A tryptophan sits on an exposed strand of the BH2256 protein from Halalkalibacterium halodurans, beside a helix rich in acidic residues. That strand and helix, together with a loop near the N-terminus, formed most of the site for a 117-residue nanobody.

Target sequence: MKCRWCEVENPINRTMTTYWELPSGLRAIQLKAVPSIYCSHCHIEEVDETILEELEDQLLLVDESAIPDETTYEQLMKMPRRLKRNYFKL

Starting nanobody: QVQLAESGGGLVQPGGSLRLSCSASGGIFEFEMMGWYRQAPGKQRELVASIYLKTPFYTNYADSVKGRFTISRDNVEKRVYLEMNNLKPEDTAVYYCNARSDRDRYWGQGTQVTVSS

This is the structural model for those sequences.
Amino acid sequence: MKCRWCEVENPINRTMTTYWELPSGLRAIQLKAVPSIYCSHCHIEEVDETILEELEDQLLLVDESAIPDETTYEQLMKMPRRLKRNYFKL
Amino acid sequence: QVQLAESGGGLVQPGGSLRLSCSASGGIFEFEMMGWYRQAPGKQRELVASIYLKTPFYTNYADSVKGRFTISRDNVEKRVYLEMNNLKPEDTAVYYCNARSDRDRYWGQGTQVTVSS
Repeated sequence: MKCRWCEVENPINRTMTTYWELPSGLRAIQLKAVPSIYCSHCHIEEVDETILEELEDQLLLVDESAIPDETTYEQLMKMPRRLKRNYFKL
Repeated sequence: QVQLAESGGGLVQPGGSLRLSCSASGGIFEFEMMGWYRQAPGKQRELVASIYLKTPFYTNYADSVKGRFTISRDNVEKRVYLEMNNLKPEDTAVYYCNARSDRDRYWGQGTQVTVSS
């Protein structure tokens, strides 16, 4: 696997704790153990695009008041949705 | 051509505070992420804090600065800030602004932060 920025074969899979602004813009939460890719050459770490898309869908579809101020990626992704799918993704 | 400009560095006593600013200029651009990195003498450059500028919005912090530093953005202008509180001697470094779009990366010239009594 190559780093998308420097193209060196050195990225590793990690997790990181991140802070996410909820869709209302009125709250932010701490989300622990979010899957990430780290490049030891560039020192860049970020959440993979597929994970970001899944998180965006979940955050839009879960009842915001039910989300704890601090939780994990796994716990958030298991939360029931008010809608079964993101109808804005076409 | 995109240019990044840092400001707000300086000399401060332990326990003090500084606010760094990074602004971007030079054409039409859409960054997906901006952040602050630092490099102390004899060490590798390391992430301090980063902020994702697309939805969903998220921030990330190095463990060594969590709870003391806060990254934020200006909603009107393409600017990011680093609020640094309770500064320690080990925070002494040159701080660089970084911005990334798709496959392009941009670095600022750096601003010196020195924490010494």

All structures and outcomes here were computed from models of the interface, not measured. Numbering is sequential along each chain and follows no antibody scheme.

In the starting model, the binder's CDR2 ran along the strand carrying target Trp20, while CDR1 and CDR3 met the loop around target Arg4 and Trp5. Each mutant was made from, and compared with, the best design so far, which I call the reference.

## Mutant 1: Phe57Tyr

Binder Phe57, in CDR2, made a backbone-to-backbone hydrogen bond with target Glu21. With Phe57Tyr present, the predicted hold on the target stayed about the same, and the reference was kept. The bond persisted, as expected for a main-chain contact. Binder Asn60 lost its packing on target Met16, and binder Arg100 its salt bridge to target Glu46, at no evident cost.

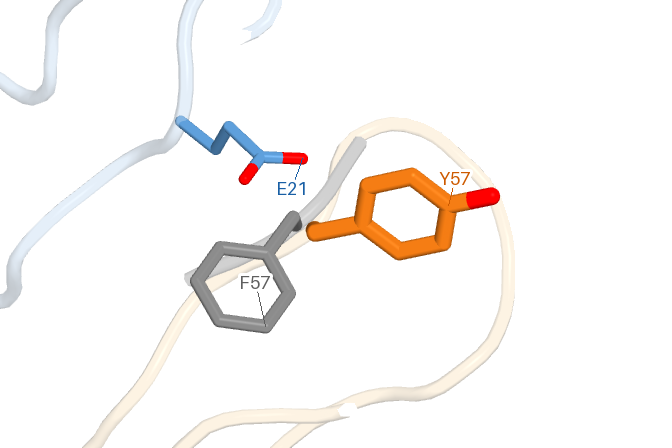
Phe57Tyr beside target Glu21, with the old side chain in gray, the new one in orange and the target in blue. The close-ups each come from a single predicted structure, whose polar contacts are dashed; the description keeps to bonds found in a majority of the models.

## Mutant 2: Tyr58Leu

The next CDR2 residue, Tyr58, lay against target Thr18, Trp20, Val47 and Leu52. The computed outcome for Tyr58Leu was a loss relative to the reference. The complex could not be modelled reliably. Leucine is hydrophobic too, but probably lacked the reach and flat face to cover this patch.

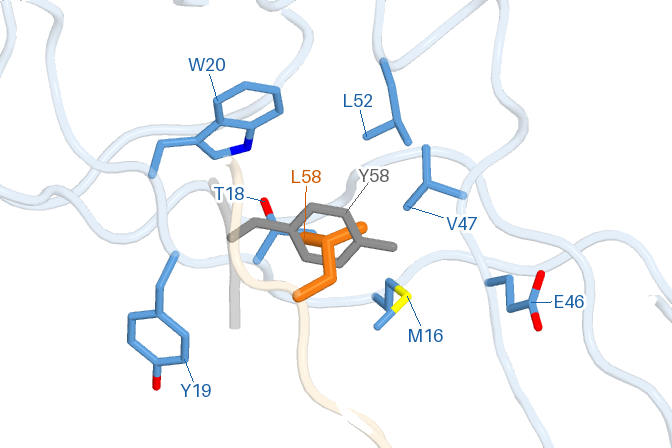
Tyr58Leu among target Thr18, Trp20, Val47 and Leu52.

## Mutant 3: Glu32Arg + Tyr58Val + Arg103Lys

Besides Tyr58, this mutant changed two salt-bridging residues: CDR1 Glu32, paired with target Arg4, and CDR3 Arg103, paired with target Glu7. After these substitutions, predicted affinity fell below that of the reference. No dependable pose emerged. The short valine and a positive charge facing target Arg4 were both plausible causes.

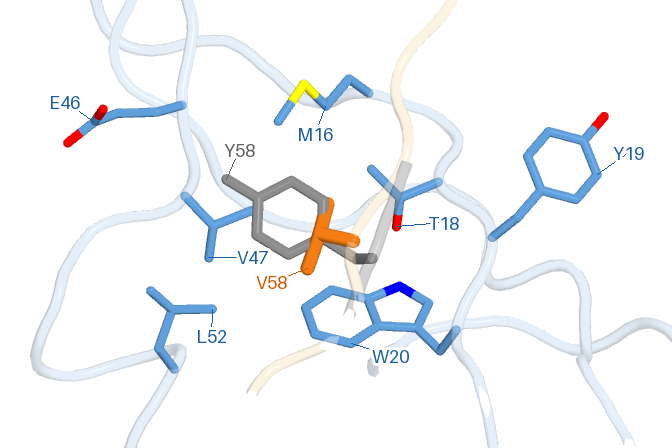
Tyr58Val laid onto the reference pose, near target Thr18, Trp20, Val47 and Leu52.

## Mutant 4: Tyr58Thr + Asp102Ile + Arg103Tyr

Tyr58 and Arg103 changed again, now with CDR3 Asp102, which had a backbone hydrogen bond to target Arg4. Modelled affinity worsened, and the binder's placement was uncertain. Losing the ring at position 58 would fit the leucine result, although the CDR3 substitutions may have contributed.

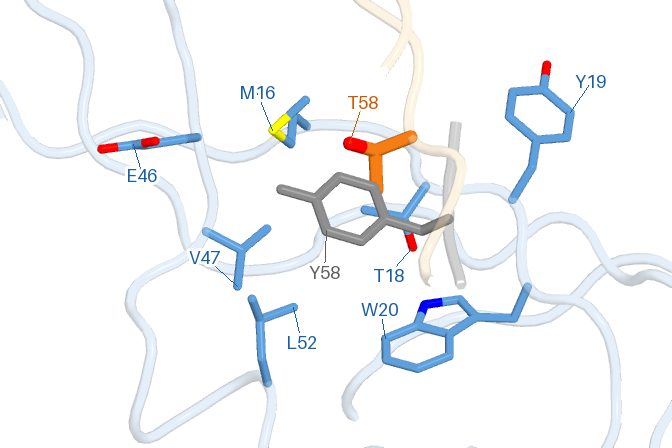
Tyr58Thr with target Thr18, Trp20, Val47 and Leu52.

## Mutant 5: Arg105Gln

Arg105, late in CDR3, rested against target Trp5. With Arg105Gln, the binder was predicted to grip better, and this became the reference. Glutamine only grazed target Trp5 and Ile44, and binder Asn60 and Arg100 lost the same contacts as in mutant 1. The contacts therefore did not explain the gain.

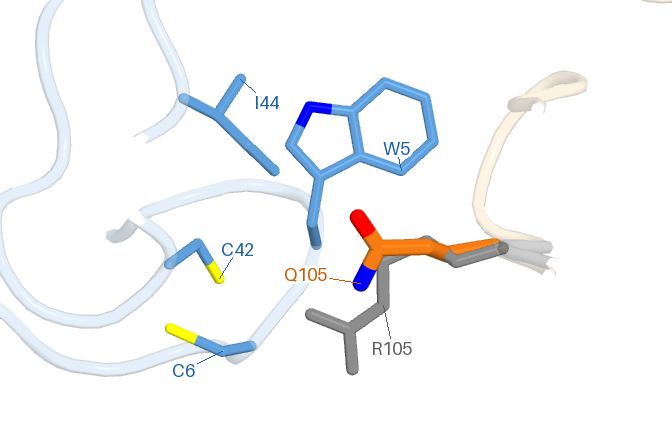
Arg105Gln near target Trp5, Cys6, Cys42 and Ile44.

## Mutant 6: Ser101Leu + Asp102Gly

In the new reference, CDR3 Ser101 brushed target Trp5, and its neighbour Asp102 brushed target Arg4 and Trp5. Ser101Leu + Asp102Gly weakened predicted binding. The leucine found no consistent partner, and the glycine kept only a faint contact with target Arg4. With so little contact at stake, a change in loop shape or flexibility may have been responsible.

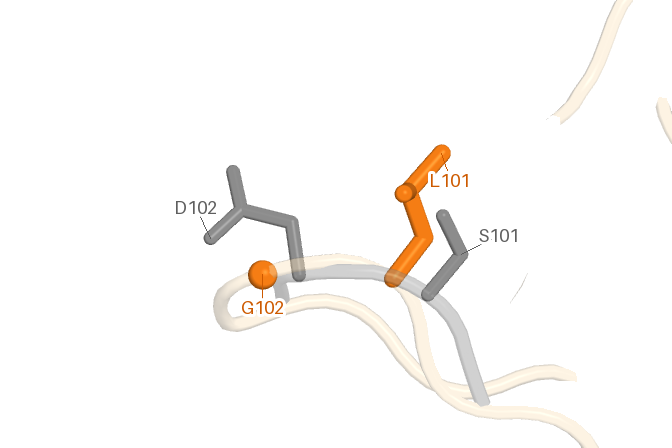
Ser101Leu + Asp102Gly, with no target residue near enough to be drawn.

## Mutant 7: Phe57Tyr + Asp104Ile

Binder Phe57 now lay against target Glu21 as well as bonding to its backbone, while CDR3 Asp104 scarcely reached target Trp5. With both substitutions present, the modelled hold tightened, and the pair was carried forward. Neither position changed its contacts. Since Phe57Tyr alone had been neutral, I suspected a benefit from removing a negative charge near an acidic target, but Asp104Ile was never tested alone.

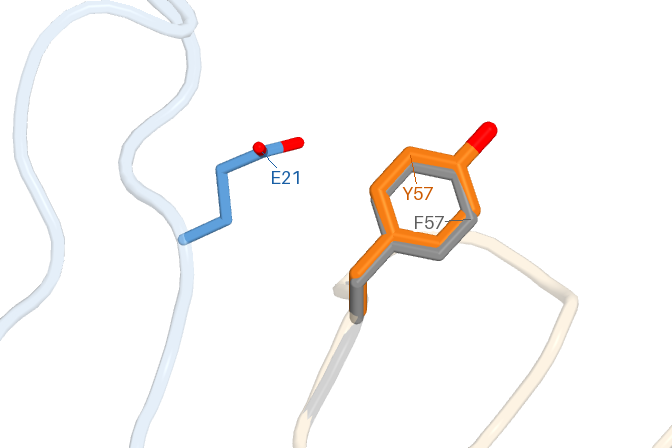
Phe57Tyr next to target Glu21.

## Mutant 8: Tyr57Phe + Arg103Val

Binder Tyr57 had both contacts with target Glu21, whereas Arg103 of CDR3 by now only skimmed target Arg4, Trp5 and Glu7. The predicted result for Tyr57Phe + Arg103Val was a loss. Phenylalanine preserved the contacts at position 57, but valine no longer reached target Glu7. Either the missing positive charge or the missing hydroxyl could have mattered.

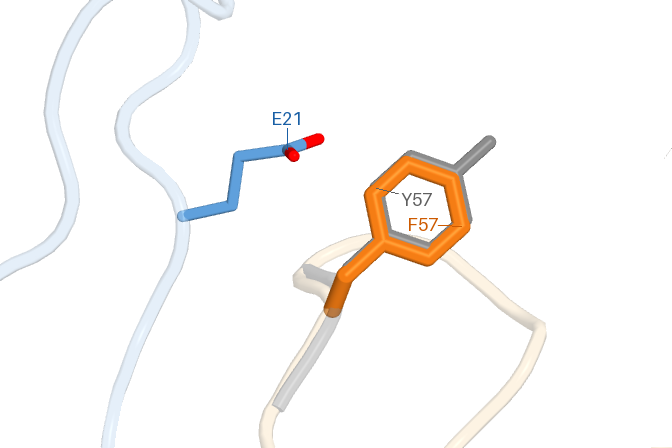
Tyr57Phe beside target Glu21.

## Mutant 9: Glu32Asp

Binder Glu32 formed its salt bridge with target Arg4 and also leaned on target Trp5. After Glu32Asp, computed affinity was on a par with the reference, which stayed in place. The shorter acid gave up both interactions and merely grazed target Arg4, suggesting that this salt bridge contributed little.

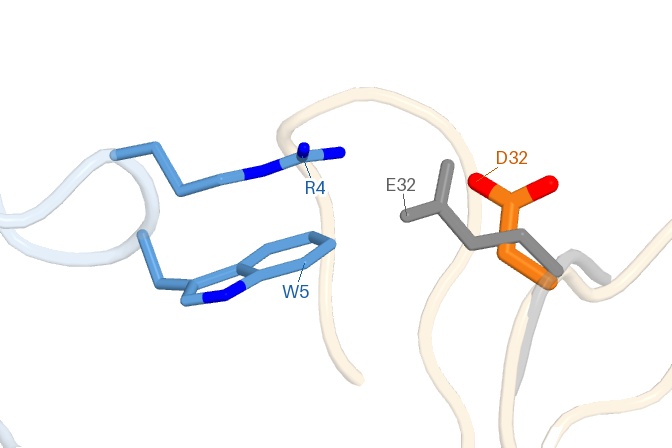
Glu32Asp near target Arg4 and Trp5.

## Mutant 10: Tyr57Glu

This substitution put an acid in place of the binder ring lying against target Glu21. Predicted affinity worsened sharply, and the model gave no trustworthy pose. Repulsion between the two carboxylates was the likely problem, and it may have disrupted the backbone pairing there.

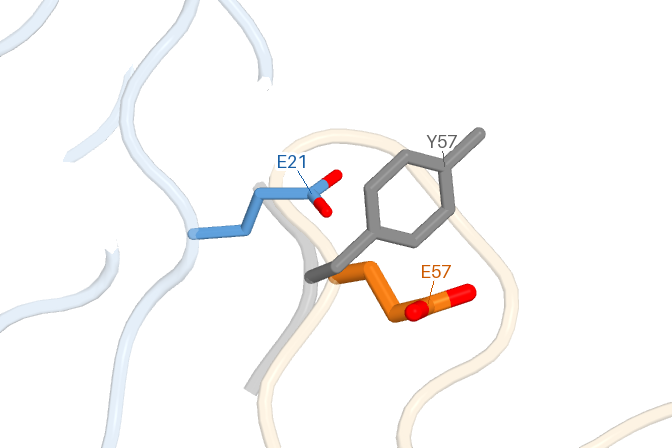
Tyr57Glu laid onto the reference pose, beside target Glu21.

## Mutant 11: Thr55Gly + Tyr58Phe + Thr59Met

In CDR2, Thr55 hydrogen-bonded to target Glu56, and Thr59 paired with the backbone of target Tyr19. Binder Tyr58 filled its usual patch and now also bonded to the backbone of target Val47. With all three replaced, the binder was predicted to grip far worse and could not be placed reliably. Phenylalanine and glycine each removed a hydroxyl, which may have cost two hydrogen bonds, but no single substitution could be blamed.

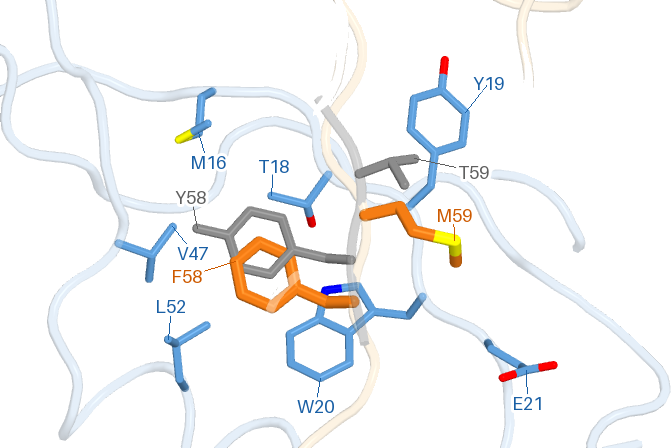
Tyr58Phe + Thr59Met among target Thr18, Tyr19, Trp20, Val47 and Leu52.

## Mutant 12: Tyr57Asp + Arg103Gly

Binder Tyr57 sat against target Glu21, and binder Arg103 made only glancing contacts with the target's N-terminal loop. Tyr57Asp + Arg103Gly greatly weakened predicted binding, leaving no credible pose. A second acid at position 57 fitted the idea of repulsion from target Glu21, though glycine may also have loosened CDR3.

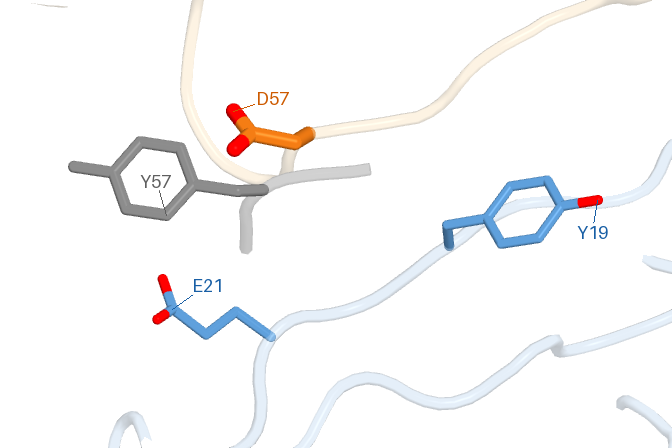
Tyr57Asp near target Tyr19 and Glu21.

## Mutant 13: Tyr57His

Here the binder tyrosine against target Glu21 gave way to a smaller, polar ring. With Tyr57His present, the modelled hold was essentially unchanged, and the reference stood. Histidine kept both the backbone bond and the packing, so the position did not seem to need tyrosine in particular.

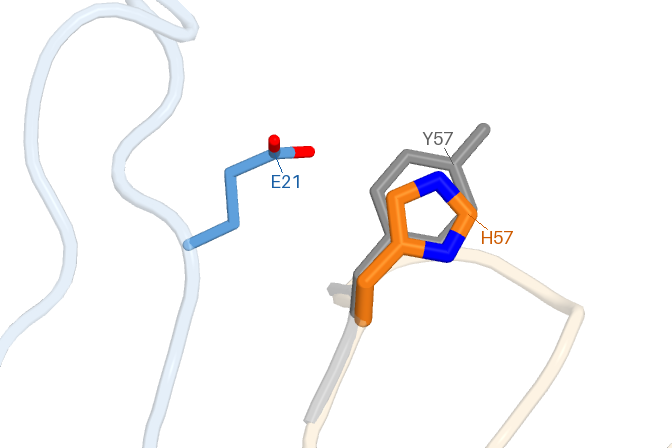
Tyr57His beside target Glu21.

## Mutant 14: Pro56His + Tyr58Arg + Arg103Asn

CDR2 Pro56 nestled against target Trp20, Leu52 and Glu56, sharing the first two with binder Tyr58, while binder Arg103 lay at the rim. The computed outcome for the three substitutions was a large loss. No reliable pose remained, probably because two snug rings had been exchanged for polar side chains over a largely hydrophobic surface.

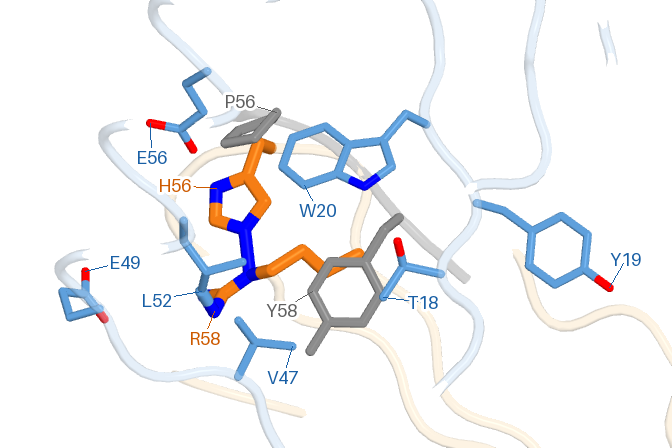
Pro56His + Tyr58Arg with target Thr18, Trp20, Val47, Leu52 and Glu56.

## Mutant 15: Tyr58Arg + Ile104Pro

Binder Tyr58 spanned the patch from target Thr18 to Leu52, whereas CDR3 Ile104 just reached target Trp5. After Tyr58Arg + Ile104Pro, predicted affinity dropped far below the reference, and the binding geometry was unresolved. Proline may have distorted CDR3, but the result matched every other mutant lacking Tyr58.

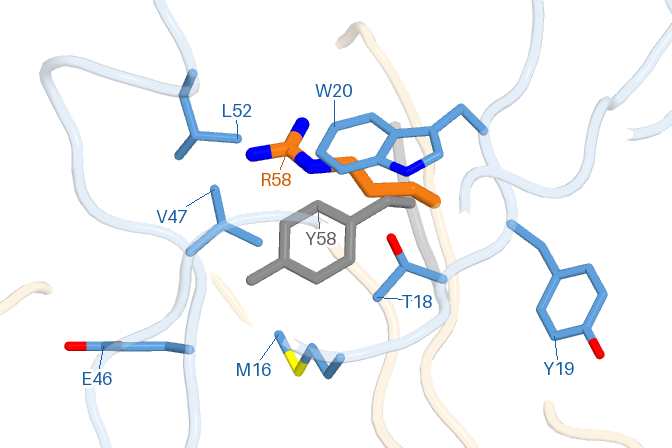
Tyr58Arg laid onto the reference pose, among target Thr18, Trp20, Val47 and Leu52.

## Mutant 16: Pro56Ile

This time the binder proline touching target Trp20, Leu52 and Glu56 was changed alone. Computed affinity worsened greatly. Isoleucine kept contact with target Trp20 but traded the other two for target Leu59. Binder Thr55 lost its bond to target Glu56, and binder Asn60 came off target Thr18. Proline probably held CDR2 in a shape that seated its neighbours.

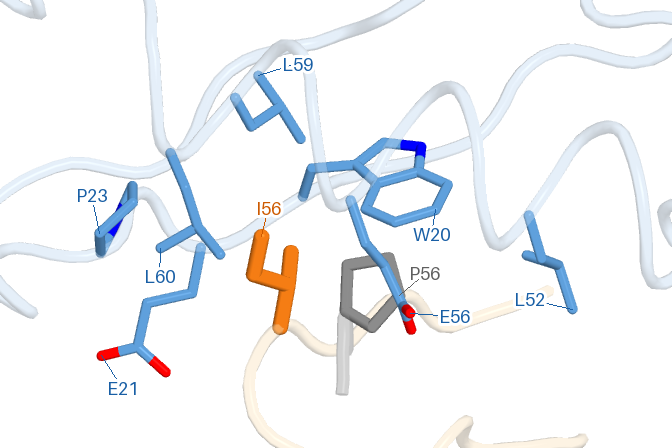
Pro56Ile near target Trp20, Leu52, Glu56 and Leu59.

## Mutant 17: Tyr52Arg

Binder Tyr52, in CDR2, rested on Leu52 of the target helix. With Tyr52Arg, the binder was predicted to grip far better, and it became the reference. Arginine kept that packing, while binder Tyr58 picked up target Met16 and binder Glu32 came off target Trp5. These shifts hardly accounted for so large a gain. Longer-range attraction to the acidic helix was a reasonable inference, although the arginine formed no salt bridge.

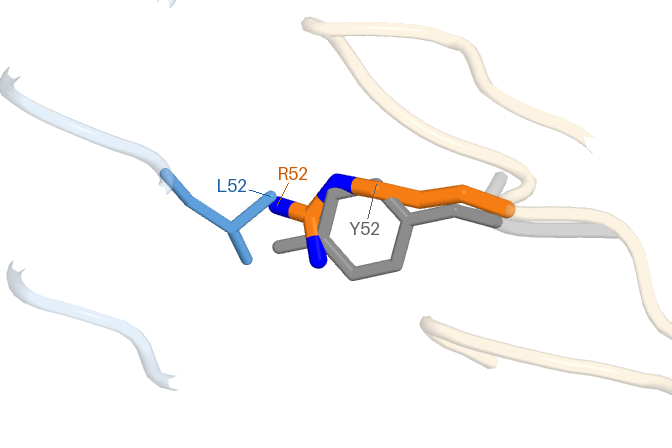
Tyr52Arg beside target Leu52.

## Mutant 18: Thr55Ser

Binder Thr55 hydrogen-bonded to target Glu56 on the same helix. Thr55Ser left predicted binding about the same and was not carried forward. Serine made the same bond, so threonine's methyl group appeared dispensable.

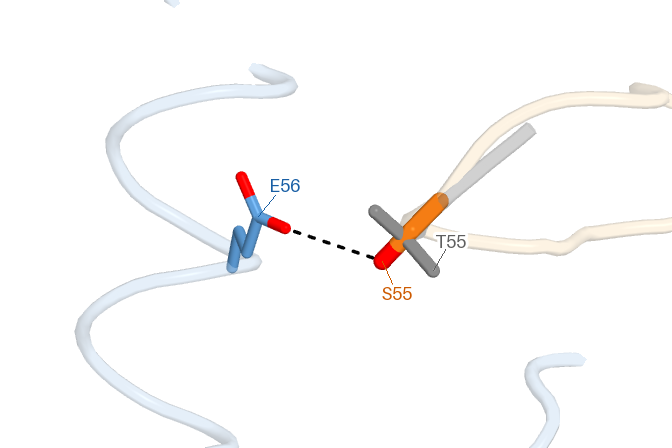
Thr55Ser beside target Glu56.

## Mutant 19: Tyr57Ile + Thr59Tyr + Asn98Asp

Binder Tyr57 and Thr59 paired with the backbones of target Glu21 and Tyr19, respectively, and CDR3 Asn98 lightly touched target Ile44. With the three substitutions present, the predicted hold tightened, and all were kept. Ile57 retained both the bond and the packing with target Glu21, while binder Tyr59 kept its backbone bond and added packing on target Tyr19. Binder Asp98 had no stable partner, and binder Glu32 came near the like-charged target Glu46. The new aromatic contact was the most obvious candidate for the gain, but it was not isolated.

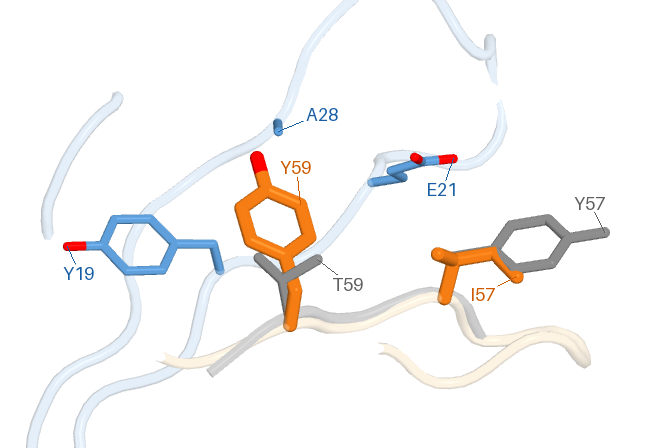
Tyr57Ile + Thr59Tyr with target Tyr19, Glu21 and Ala28.

## The final design

Mutant 19 was the best design overall and was predicted to bind far better than the start. It carried Tyr52Arg + Tyr59 in place of threonine, Ile57 in place of the original phenylalanine, and Asn98Asp + Asp104Ile + Arg105Gln in CDR3.

Final sequence: QVQLAESGGGLVQPGGSLRLSCSASGGIFEFEMMGWYRQAPGKQRELVASIRLKTPIYYNYADSVKGRFTISRDNVEKRVYLEMNNLKPEDTAVYYCDARSDRIQYWGQGTQVTVSS

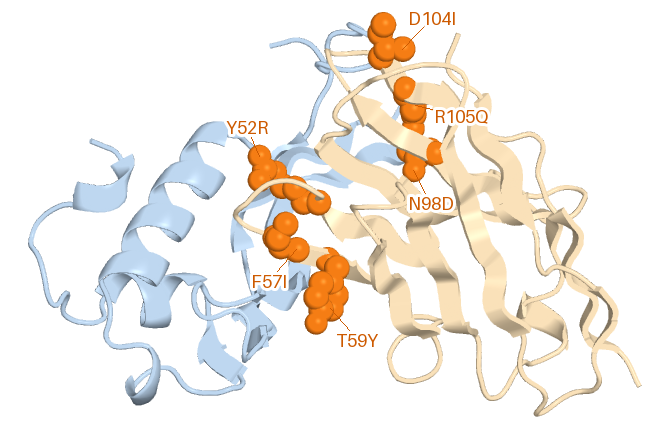
The whole final complex, with the target in pale blue, the binder in pale orange and the side chains that differ from the start as orange spheres.

## What this target wants

The predictions favored an interface carried by CDR2, with binder positions 57 and 59 paired to the backbone of target Glu21 and Tyr19. They favored keeping binder Pro56 and Tyr58 over target Trp20 and Leu52, with that tyrosine also bonded to the backbone of target Val47. Arginine was strongly preferred to tyrosine at binder position 52, facing the acidic helix. Position 57 accepted an aromatic ring, histidine or, alongside other substitutions, isoleucine. Either small hydroxyl side chain served at 55, and tyrosine at 59 belonged to a favorable combination.

Outside CDR2, the final model had binder Arg100 against target Trp5 and Ile44 and salt-bridged to target Glu46, and framework Arg73 bridged to target Glu21, though neither arginine was varied. Binder position 32 accepted either acid. In CDR3, the predictions favored glutamine at 105 and, less certainly, isoleucine at 104.

They argued against an acid at binder position 57, opposite target Glu21, and against replacing binder Pro56 or Tyr58. Mutants altering binder positions 101 to 103 also all fared worse, although none of those substitutions was tested alone.